Researcher: How does a binder grip a surface where acidic side chains, which are costly to pull out of water, lie beside greasy patches on helices and loops? That is the problem posed by this MmcQ/YjbR family DNA-binding protein from the Terrabacteria group.

The target sequence is: MSPSDRPSSPAVWARLRAICEALPGTTHKISHGELAWSVGEGRKARQFATTWDHHHDDRNGVLFAAPPGAQEQLVAGTPDHYFRPPYYGVRGWVGMYLDVADVDWDVVELHLGDAHQHTRG

The starting nanobody is: EVQLQASGGGFVQPGGSLRLSCAASGANIKFFFSGWFRQAPGKEREFVSAIGGLVGDRHYYADSVKGRFTISRDNSKNTVYLQMNSLRAEDTATYYCAWRPLGISRGEYDYWGQGTQVTVSS

Modelled complex:
Amino acid sequence: MSPSDRPSSPAVWARLRAICEALPGTTHKISHGELAWSVGEGRKARQFATTWDHHHDDRNGVLFAAPPGAQEQLVAGTPDHYFRPPYYGVRGWVGMYLDVADVDWDVVELHLGDAHQHTRG
Amino acid sequence: EVQLQASGGGFVQPGGSLRLSCAASGANIKFFFSGWFRQAPGKEREFVSAIGGLVGDRHYYADSVKGRFTISRDNSKNTVYLQMNSLRAEDTATYYCAWRPLGISRGEYDYWGQGTQVTVSS
Repeated sequence: MSPSDRPSSPAVWARLRAICEALPGTTHKISHGELAWSVGEGRKARQFATTWDHHHDDRNGVLFAAPPGAQEQLVAGTPDHYFRPPYYGVRGWVGMYLDVADVDWDVVELHLGDAHQHTRG
Repeated sequence: EVQLQASGGGFVQPGGSLRLSCAASGANIKFFFSGWFRQAPGKEREFVSAIGGLVGDRHYYADSVKGRFTISRDNSKNTVYLQMNSLRAEDTATYYCAWRPLGISRGEYDYWGQGTQVTVSS
């Protein structure tokens, strides 16, 4: 299946923004061509999520901060939906594909809320 | 292999309470969206409640049970609970626990326990 056969990116990004930007104290910026969301502002900002838009592959998704053990279990348990991202993956972050037909947006919201809470401390 | 054991059903009068348990083996509850469904004779299986989260717990309820039922879990016992208060005759059903890995559609639960009967009658 080629990337052109996957769900549209603009609707996905709009929905991600709505979820992330509803979380308290969230800021955003463009970082390395991706939209990134952080808790806090300026030099004290700590990222909790970023877009994955055709980055080294033809997939679309979101990367999010996660507690220890989550990456390993999610990727092993549901590899069609989760992946270990490069770079961010060293810090335990998880990638979730959003270019599949039946994305469960309640689960996406759950992950982003958890990432926000985990990052805020 | 994931196995789910539901228990705690029984007979109770209207206004009474029951607590259902769903214990699992072969998987870590923390990485699942865990739910309760029910089916009365002659009716389709319907969603009751679900719980999930990697950091804190998120709780979901069907409108018909909000305020009366409370879902919870104990990750150390790999067990999900459904506290059912203010029970009504229409809550009579076989209750099933079901788990799905996070990221799979809500309607496609992969693992199902045996049912436990809840009967609410005078």

Modeller: Every structure and binding outcome here is computed, not measured. Numbering runs sequentially along each chain, with no antibody scheme. Initially, the binder's CDR1 lies against target G69, A70 and Q73, CDR2 reaches target L110, D114 and Q117, and CDR3 spans target L74, Y82 and D104. Each trial is compared with the reference, the best design so far.

Researcher: Binder G56, in CDR2, only grazes target D114 and Q117. Would G56→L be expected to raise or lower binding?

Modeller: Raise it, by a large predicted margin, so this becomes the reference. L56 packs against Q117 and hydrogen-bonds to D114 through its backbone. Binder F33 and R58 gain contacts with target L110, though CDR3 loses some of its own. Leucine probably adds buried surface and steadies a flexible loop.

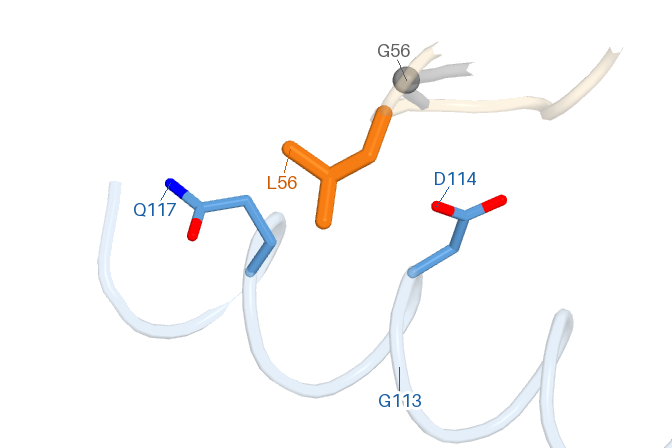
G56→L beside target G113, D114 and Q117, with the old side chain gray, the new one orange and target residues blue. In every panel, a dashed line is a polar contact in that particular model; the description keeps to bonds found in a majority of the models.

Researcher: Binder F33, in CDR1, now rests on target L110. Is it correct that F33→Y outperforms the reference in predicted binding?

Modeller: Incorrect; it is predicted to underperform badly. Tyrosine barely reaches L110. Its added hydroxyl may be hard to accommodate beside a nonpolar side chain.

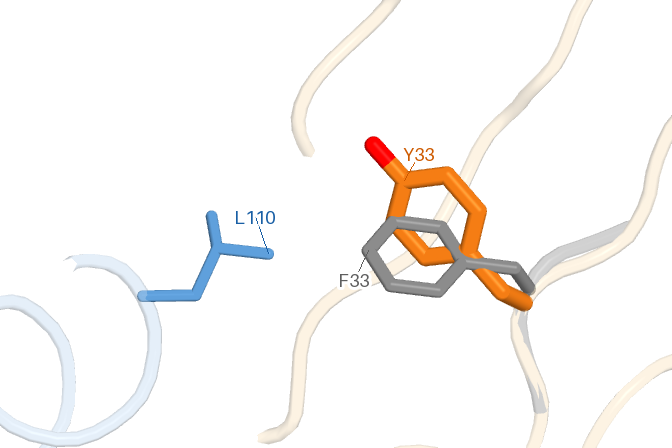
F33→Y beside target L110.

Researcher: Binder L56 has that backbone bond to target D114 and packing on Q117. Does L56→T bring stronger modelled binding?

Modeller: No, modelled binding weakens sharply. Threonine keeps the bond but loses the packing, and binder R58 loses its links to target L110's backbone and D114. Like glycine, threonine seems too short to cover Q117.

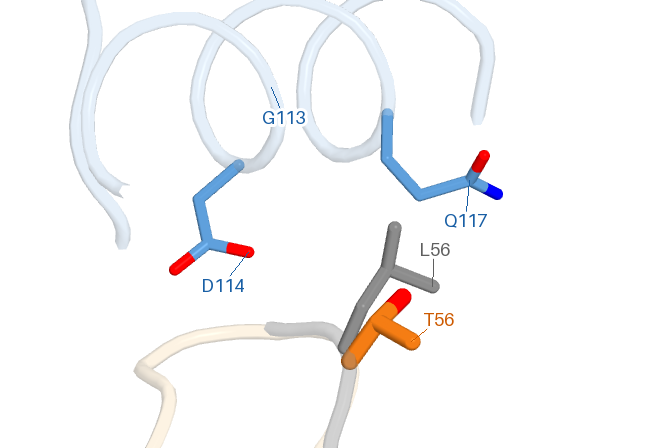
L56→T beside target G113, D114 and Q117.

Researcher: In CDR3, binder R100 and R106 have no steady contacts, while G103's backbone bonds to target Y82. If I introduce R100→K, G103→A and R106→K, does predicted binding go down?

Modeller: No, it is predicted to go up, and all three swaps enter the reference. K106 packs on target D102 and D104 and pairs backbones with D102. K100 and A103 make only glancing contacts, and binder L102 now supplies a backbone bond to Y82. Lysine may sit well against this acidic loop, but no single swap can take the credit.

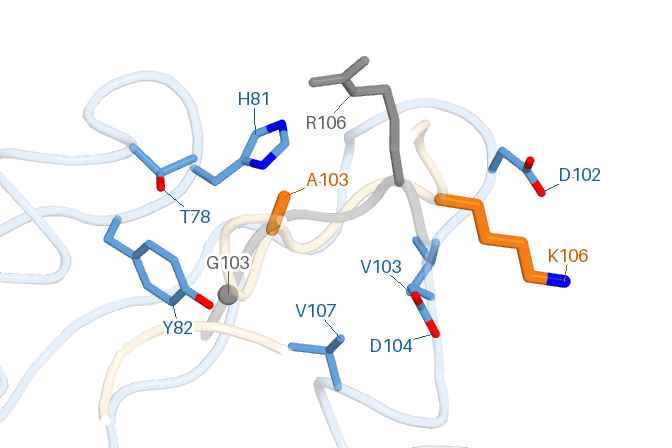
G103→A and R106→K near target Y82, D102, D104 and V107.

Researcher: Binder P101, in CDR3, just brushes target T78. Statement: P101→H would impair predicted recognition. True?

Modeller: True, the prediction is poorer. Histidine packs on target Q73 and L74, but binder F33 leaves target V107, L54 leaves target H111, and the Y82 bond shifts to binder A103. Proline's rigid backbone may matter more than the added contacts.

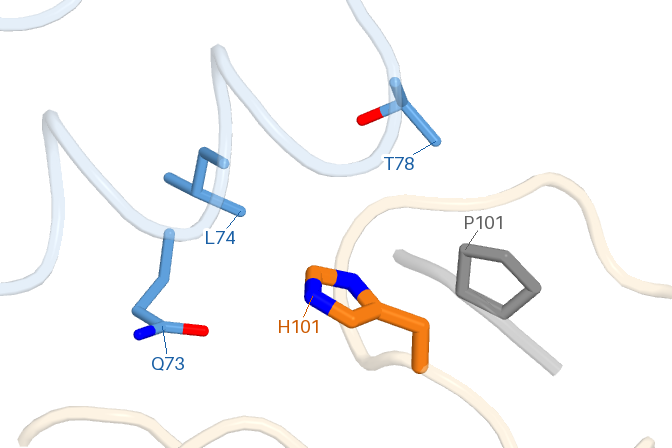
P101→H beside target Q73, L74 and T78.

Researcher: Binder R58, in CDR2, packs on target L110, bonds to its backbone and forms a salt bridge with D114. Binder K100 grazes target D104, and S105 bonds to target A101's backbone. Would a variant with R58→H, K100→H and S105→Q be expected to bind less well?

Modeller: Yes, far less well in the prediction. H58 keeps the packing but offers D114 only a hydrogen bond. H100 has no steady partner, and Q105 lies on target D104 instead of bonding to A101. Losing positive charge near an acidic surface could hurt, though the causes cannot be separated.

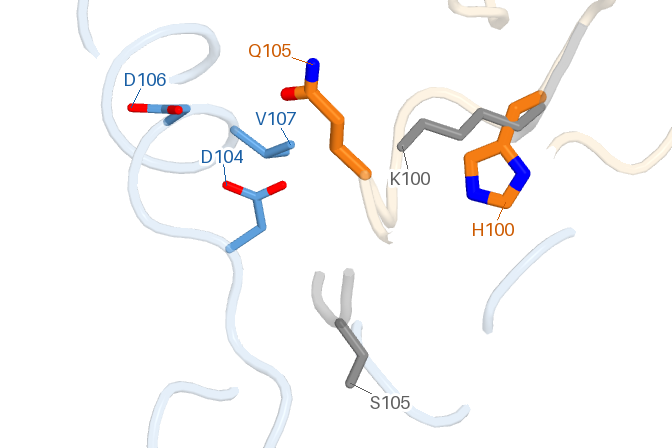
S105→Q and K100→H near target D104, D106 and V107, with the old binder laid onto the new pose.

Researcher: Binder F33 packs on target V107 and L110, and P101 skims T78. Binder I104, in CDR3, packs on target H81, Y82, M96 and V100, with backbone bonds to H81 and D104. Would F33→P, P101→A and I104→P together raise or lower predicted binding?

Modeller: Lower it, most likely by a lot. P33 hardly touches L110, and binder A101 has no steady contact. P104 retains much of the packing but loses the H81 bond, consistent with proline lacking a backbone NH. Binder V55 and L56 also lose their bonds to target D114. Any of the swaps could be responsible.

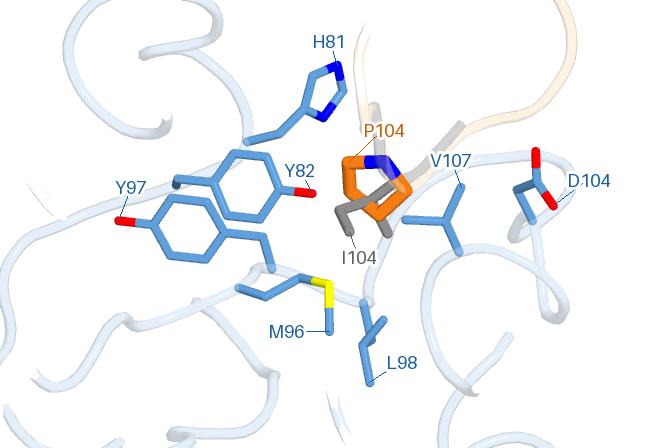
I104→P beside target H81, Y82, M96 and D104.

Researcher: Binder K106 lies along target D102 and D104, pairing backbones with D102. Is it correct that K106→S does better in the predictions?

Modeller: Incorrect; its predicted binding is weaker. Serine only grazes both aspartates, and the backbone pairing goes. It probably lacks the reach and charge to stay against this loop.

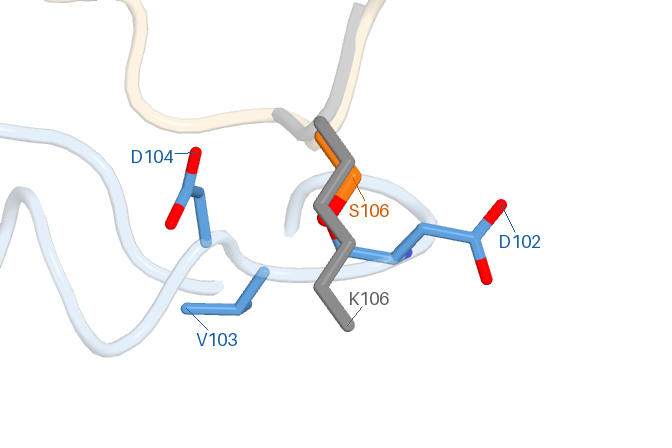
K106→S beside target D102, V103 and D104.

Researcher: From that same lysine on target D102 and D104, does K106→E give stronger computed binding?

Modeller: No, computed binding weakens greatly. Glutamate keeps the backbone pairing and the packing on D104, but sets a negative charge among aspartates. Repulsion would explain why it fares worse than neutral serine.

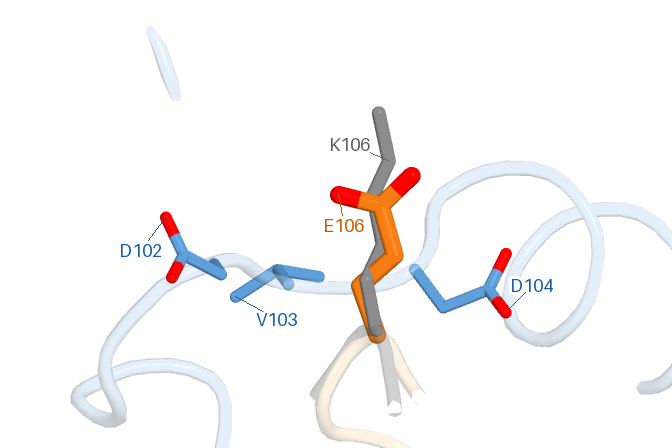
K106→E beside target D102, V103 and D104.

Researcher: Binder I104 nestles among target H81, Y82, M96 and V100. If I introduce I104→S, does predicted binding drop?

Modeller: No, it holds about steady in the prediction, and the reference stays. Serine gives up that packing and hydrogen-bonds to target D104, while binder L54 gains contacts with target P67, A70 and D114. A shifted pose may compensate, so the greasy side chain does not appear essential.

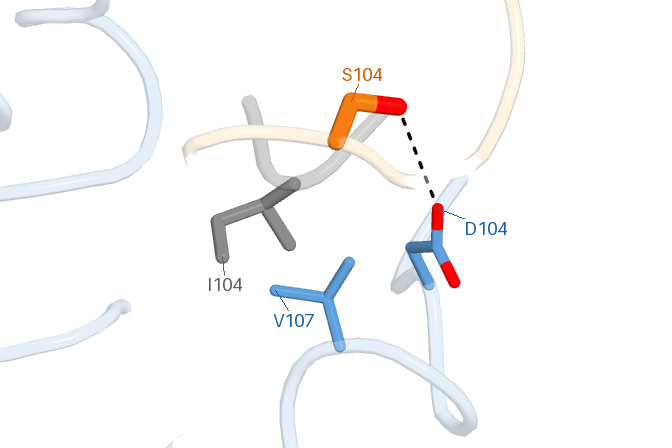
I104→S near target D104 and V107, with the old binder laid onto the new pose.

Researcher: Binder L102, in CDR3, packs on target L74 and H111, and its backbone bonds to Y82. Statement: L102→R would impair modelled recognition. True?

Modeller: True, modelled recognition suffers severely. The binder has no reliable placement, so I cannot describe new contacts. A long, charged side chain probably fits poorly where leucine meets a largely nonpolar patch.

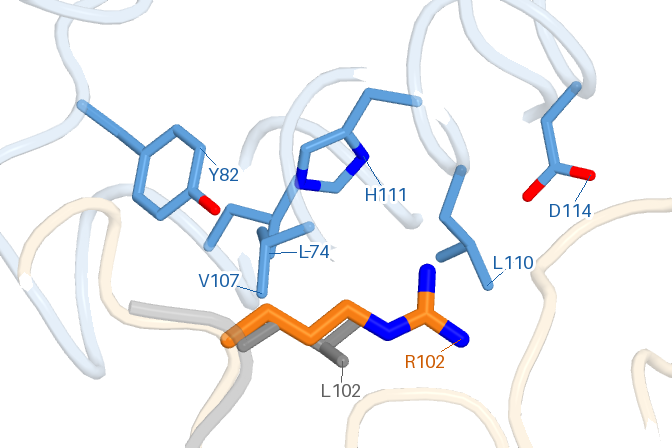
L102→R with target L74, Y82, L110 and H111.

Researcher: Binder G53, in CDR2, grazes target L110 and D114, L102 sits on L74 and H111, and A103 lightly touches the area around Y82. Would G53→A, L102→V and A103→Y together be predicted to bind less well?

Modeller: Yes, much less well, and the predicted pose is too uncertain to read. Alanine and tyrosine might crowd their surroundings, while valine shortens the reach toward L74. This trial cannot distinguish those explanations.

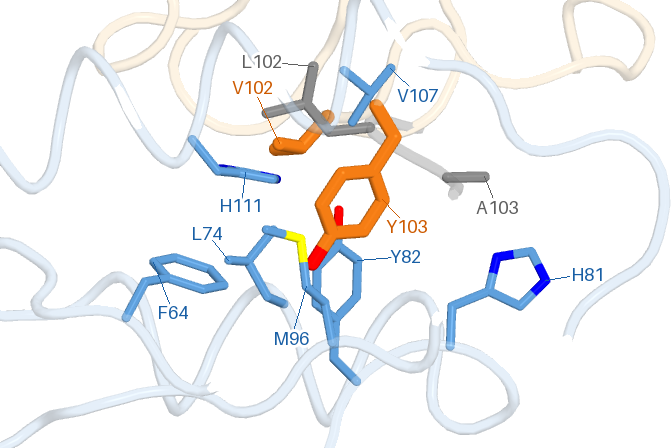
A103→Y and L102→V near target L74, H81, Y82 and H111, with the variant laid onto the earlier design's pose.

Researcher: Binder L54, in CDR2, packs on target H111 and bonds to D114 through its backbone. Would L54→S be expected to raise or lower binding?

Modeller: Lower it, steeply, by the prediction. Serine adds a hydrogen bond to D114 but loses the packing, and binder R58's salt bridge moves from D114 to target E109. The polar contact apparently cannot replace leucine's nonpolar bulk.

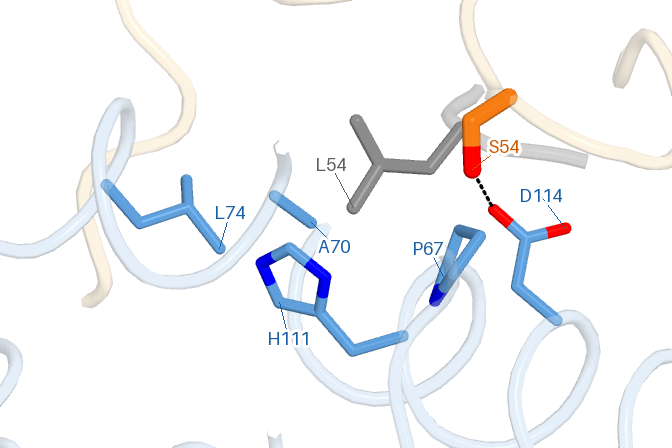
L54→S near target P67, A70, H111 and D114.

Researcher: Binder F31, in CDR1, covers target G69, A70 and Q73, L54 meets H111 and D114, and S105 bonds to target A101. Is it correct that F31→H, L54→D and S105→G together improve predicted binding?

Modeller: Incorrect; predicted binding falls far short, and no trustworthy pose emerges. Aspartate could be repelled by D114, histidine is more polar than phenylalanine, and glycine has no hydroxyl to offer. Their separate effects are unknown.

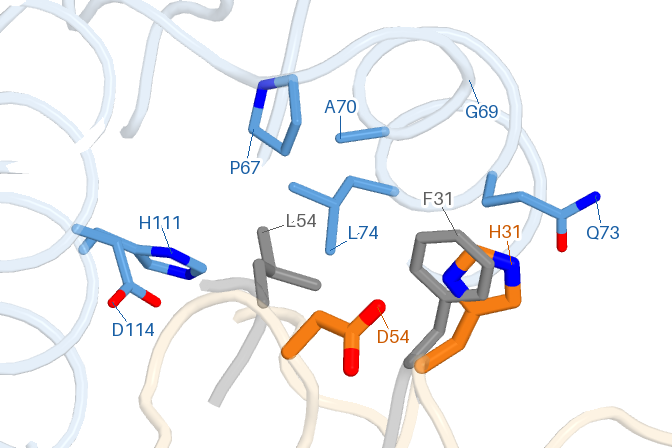
L54→D and F31→H near target A70, Q73, H111 and D114, with the variant laid onto the earlier design's pose.

Researcher: Binder G53 makes only faint contact with target L110 and D114. Does G53→S bring stronger predicted binding?

Modeller: No, predicted binding is much weaker. Serine packs on L110 and bonds to D114, but binder R58 loses its packing and salt bridge with those same residues. A side chain here may displace the arginine, or strain a turn that needs glycine.

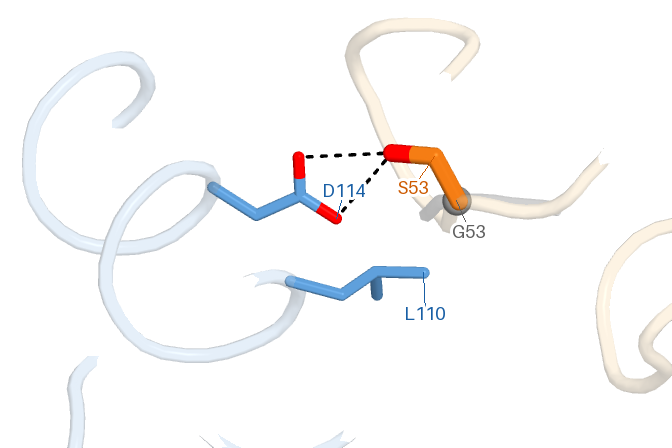
G53→S beside target L110 and D114.

Researcher: Binder I104 touches target H81, Y82, M96 and V100. If I introduce I104→L, does modelled binding go down?

Modeller: Yes, modelled binding drops. Leucine keeps the backbone bonds and most of the packing, exchanging target V100 for V107. The contacts do not explain why this costs something when serine is tolerated.

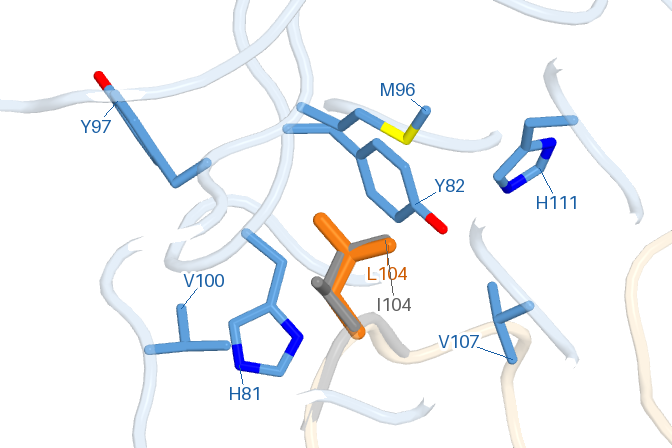
I104→L among target H81, Y82, M96, V100 and V107.

Researcher: Binder G52, in CDR2, barely meets target L110. Statement: G52→A would impair predicted recognition. True?

Modeller: Not true; predicted recognition improves, and this becomes the reference. Alanine still only grazes L110, while binder F33 loses its packing there and L54 leaves target H111. The contacts do not account for the gain; perhaps the methyl group steadies the loop.

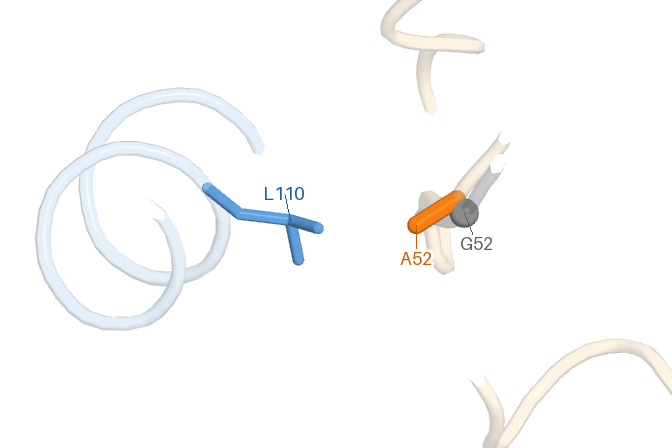
G52→A beside target L110.

Researcher: Which design is best overall?

Modeller: That one, carrying G52→A, G56→L, R100→K, G103→A and R106→K. It is predicted to bind far better than the start, with a confidently modelled interface.

Its sequence is: EVQLQASGGGFVQPGGSLRLSCAASGANIKFFFSGWFRQAPGKEREFVSAIAGLVLDRHYYADSVKGRFTISRDNSKNTVYLQMNSLRAEDTATYYCAWKPLAISKGEYDYWGQGTQVTVSS

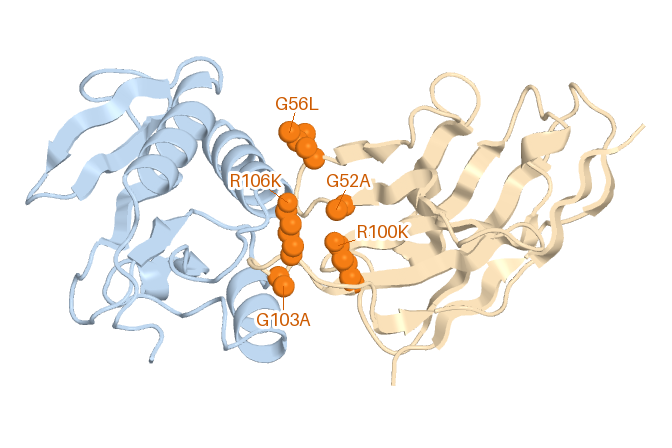
The whole final complex, with the target pale blue, the binder pale orange and side chains that differ from the start as orange spheres.

Researcher: What does this target want from a binder?

Modeller: The predictions favor a CDR2 whose backbone at 54 to 56 bonds to target D114, with leucine at 54, leucine at 56 covering target Q117, and R58 supplying a salt bridge to D114. They prefer alanine at binder 52 but glycine at 53. In CDR1, phenylalanine at 33 suits the nonpolar patch at target V107, while F31, never changed alone, covers target A70 and Q73.

In CDR3, they favor proline at 101, leucine at 102 with its backbone bonded to target Y82, and lysine at 106 against target D102 and D104. Binder 104 accepts isoleucine or serine better than leucine. They argue against negative charge at binder 106, arginine at 102, tyrosine at 33, small polar residues at 54 or 56, and new hydrogen bonds that cost R58 its hold on target D114.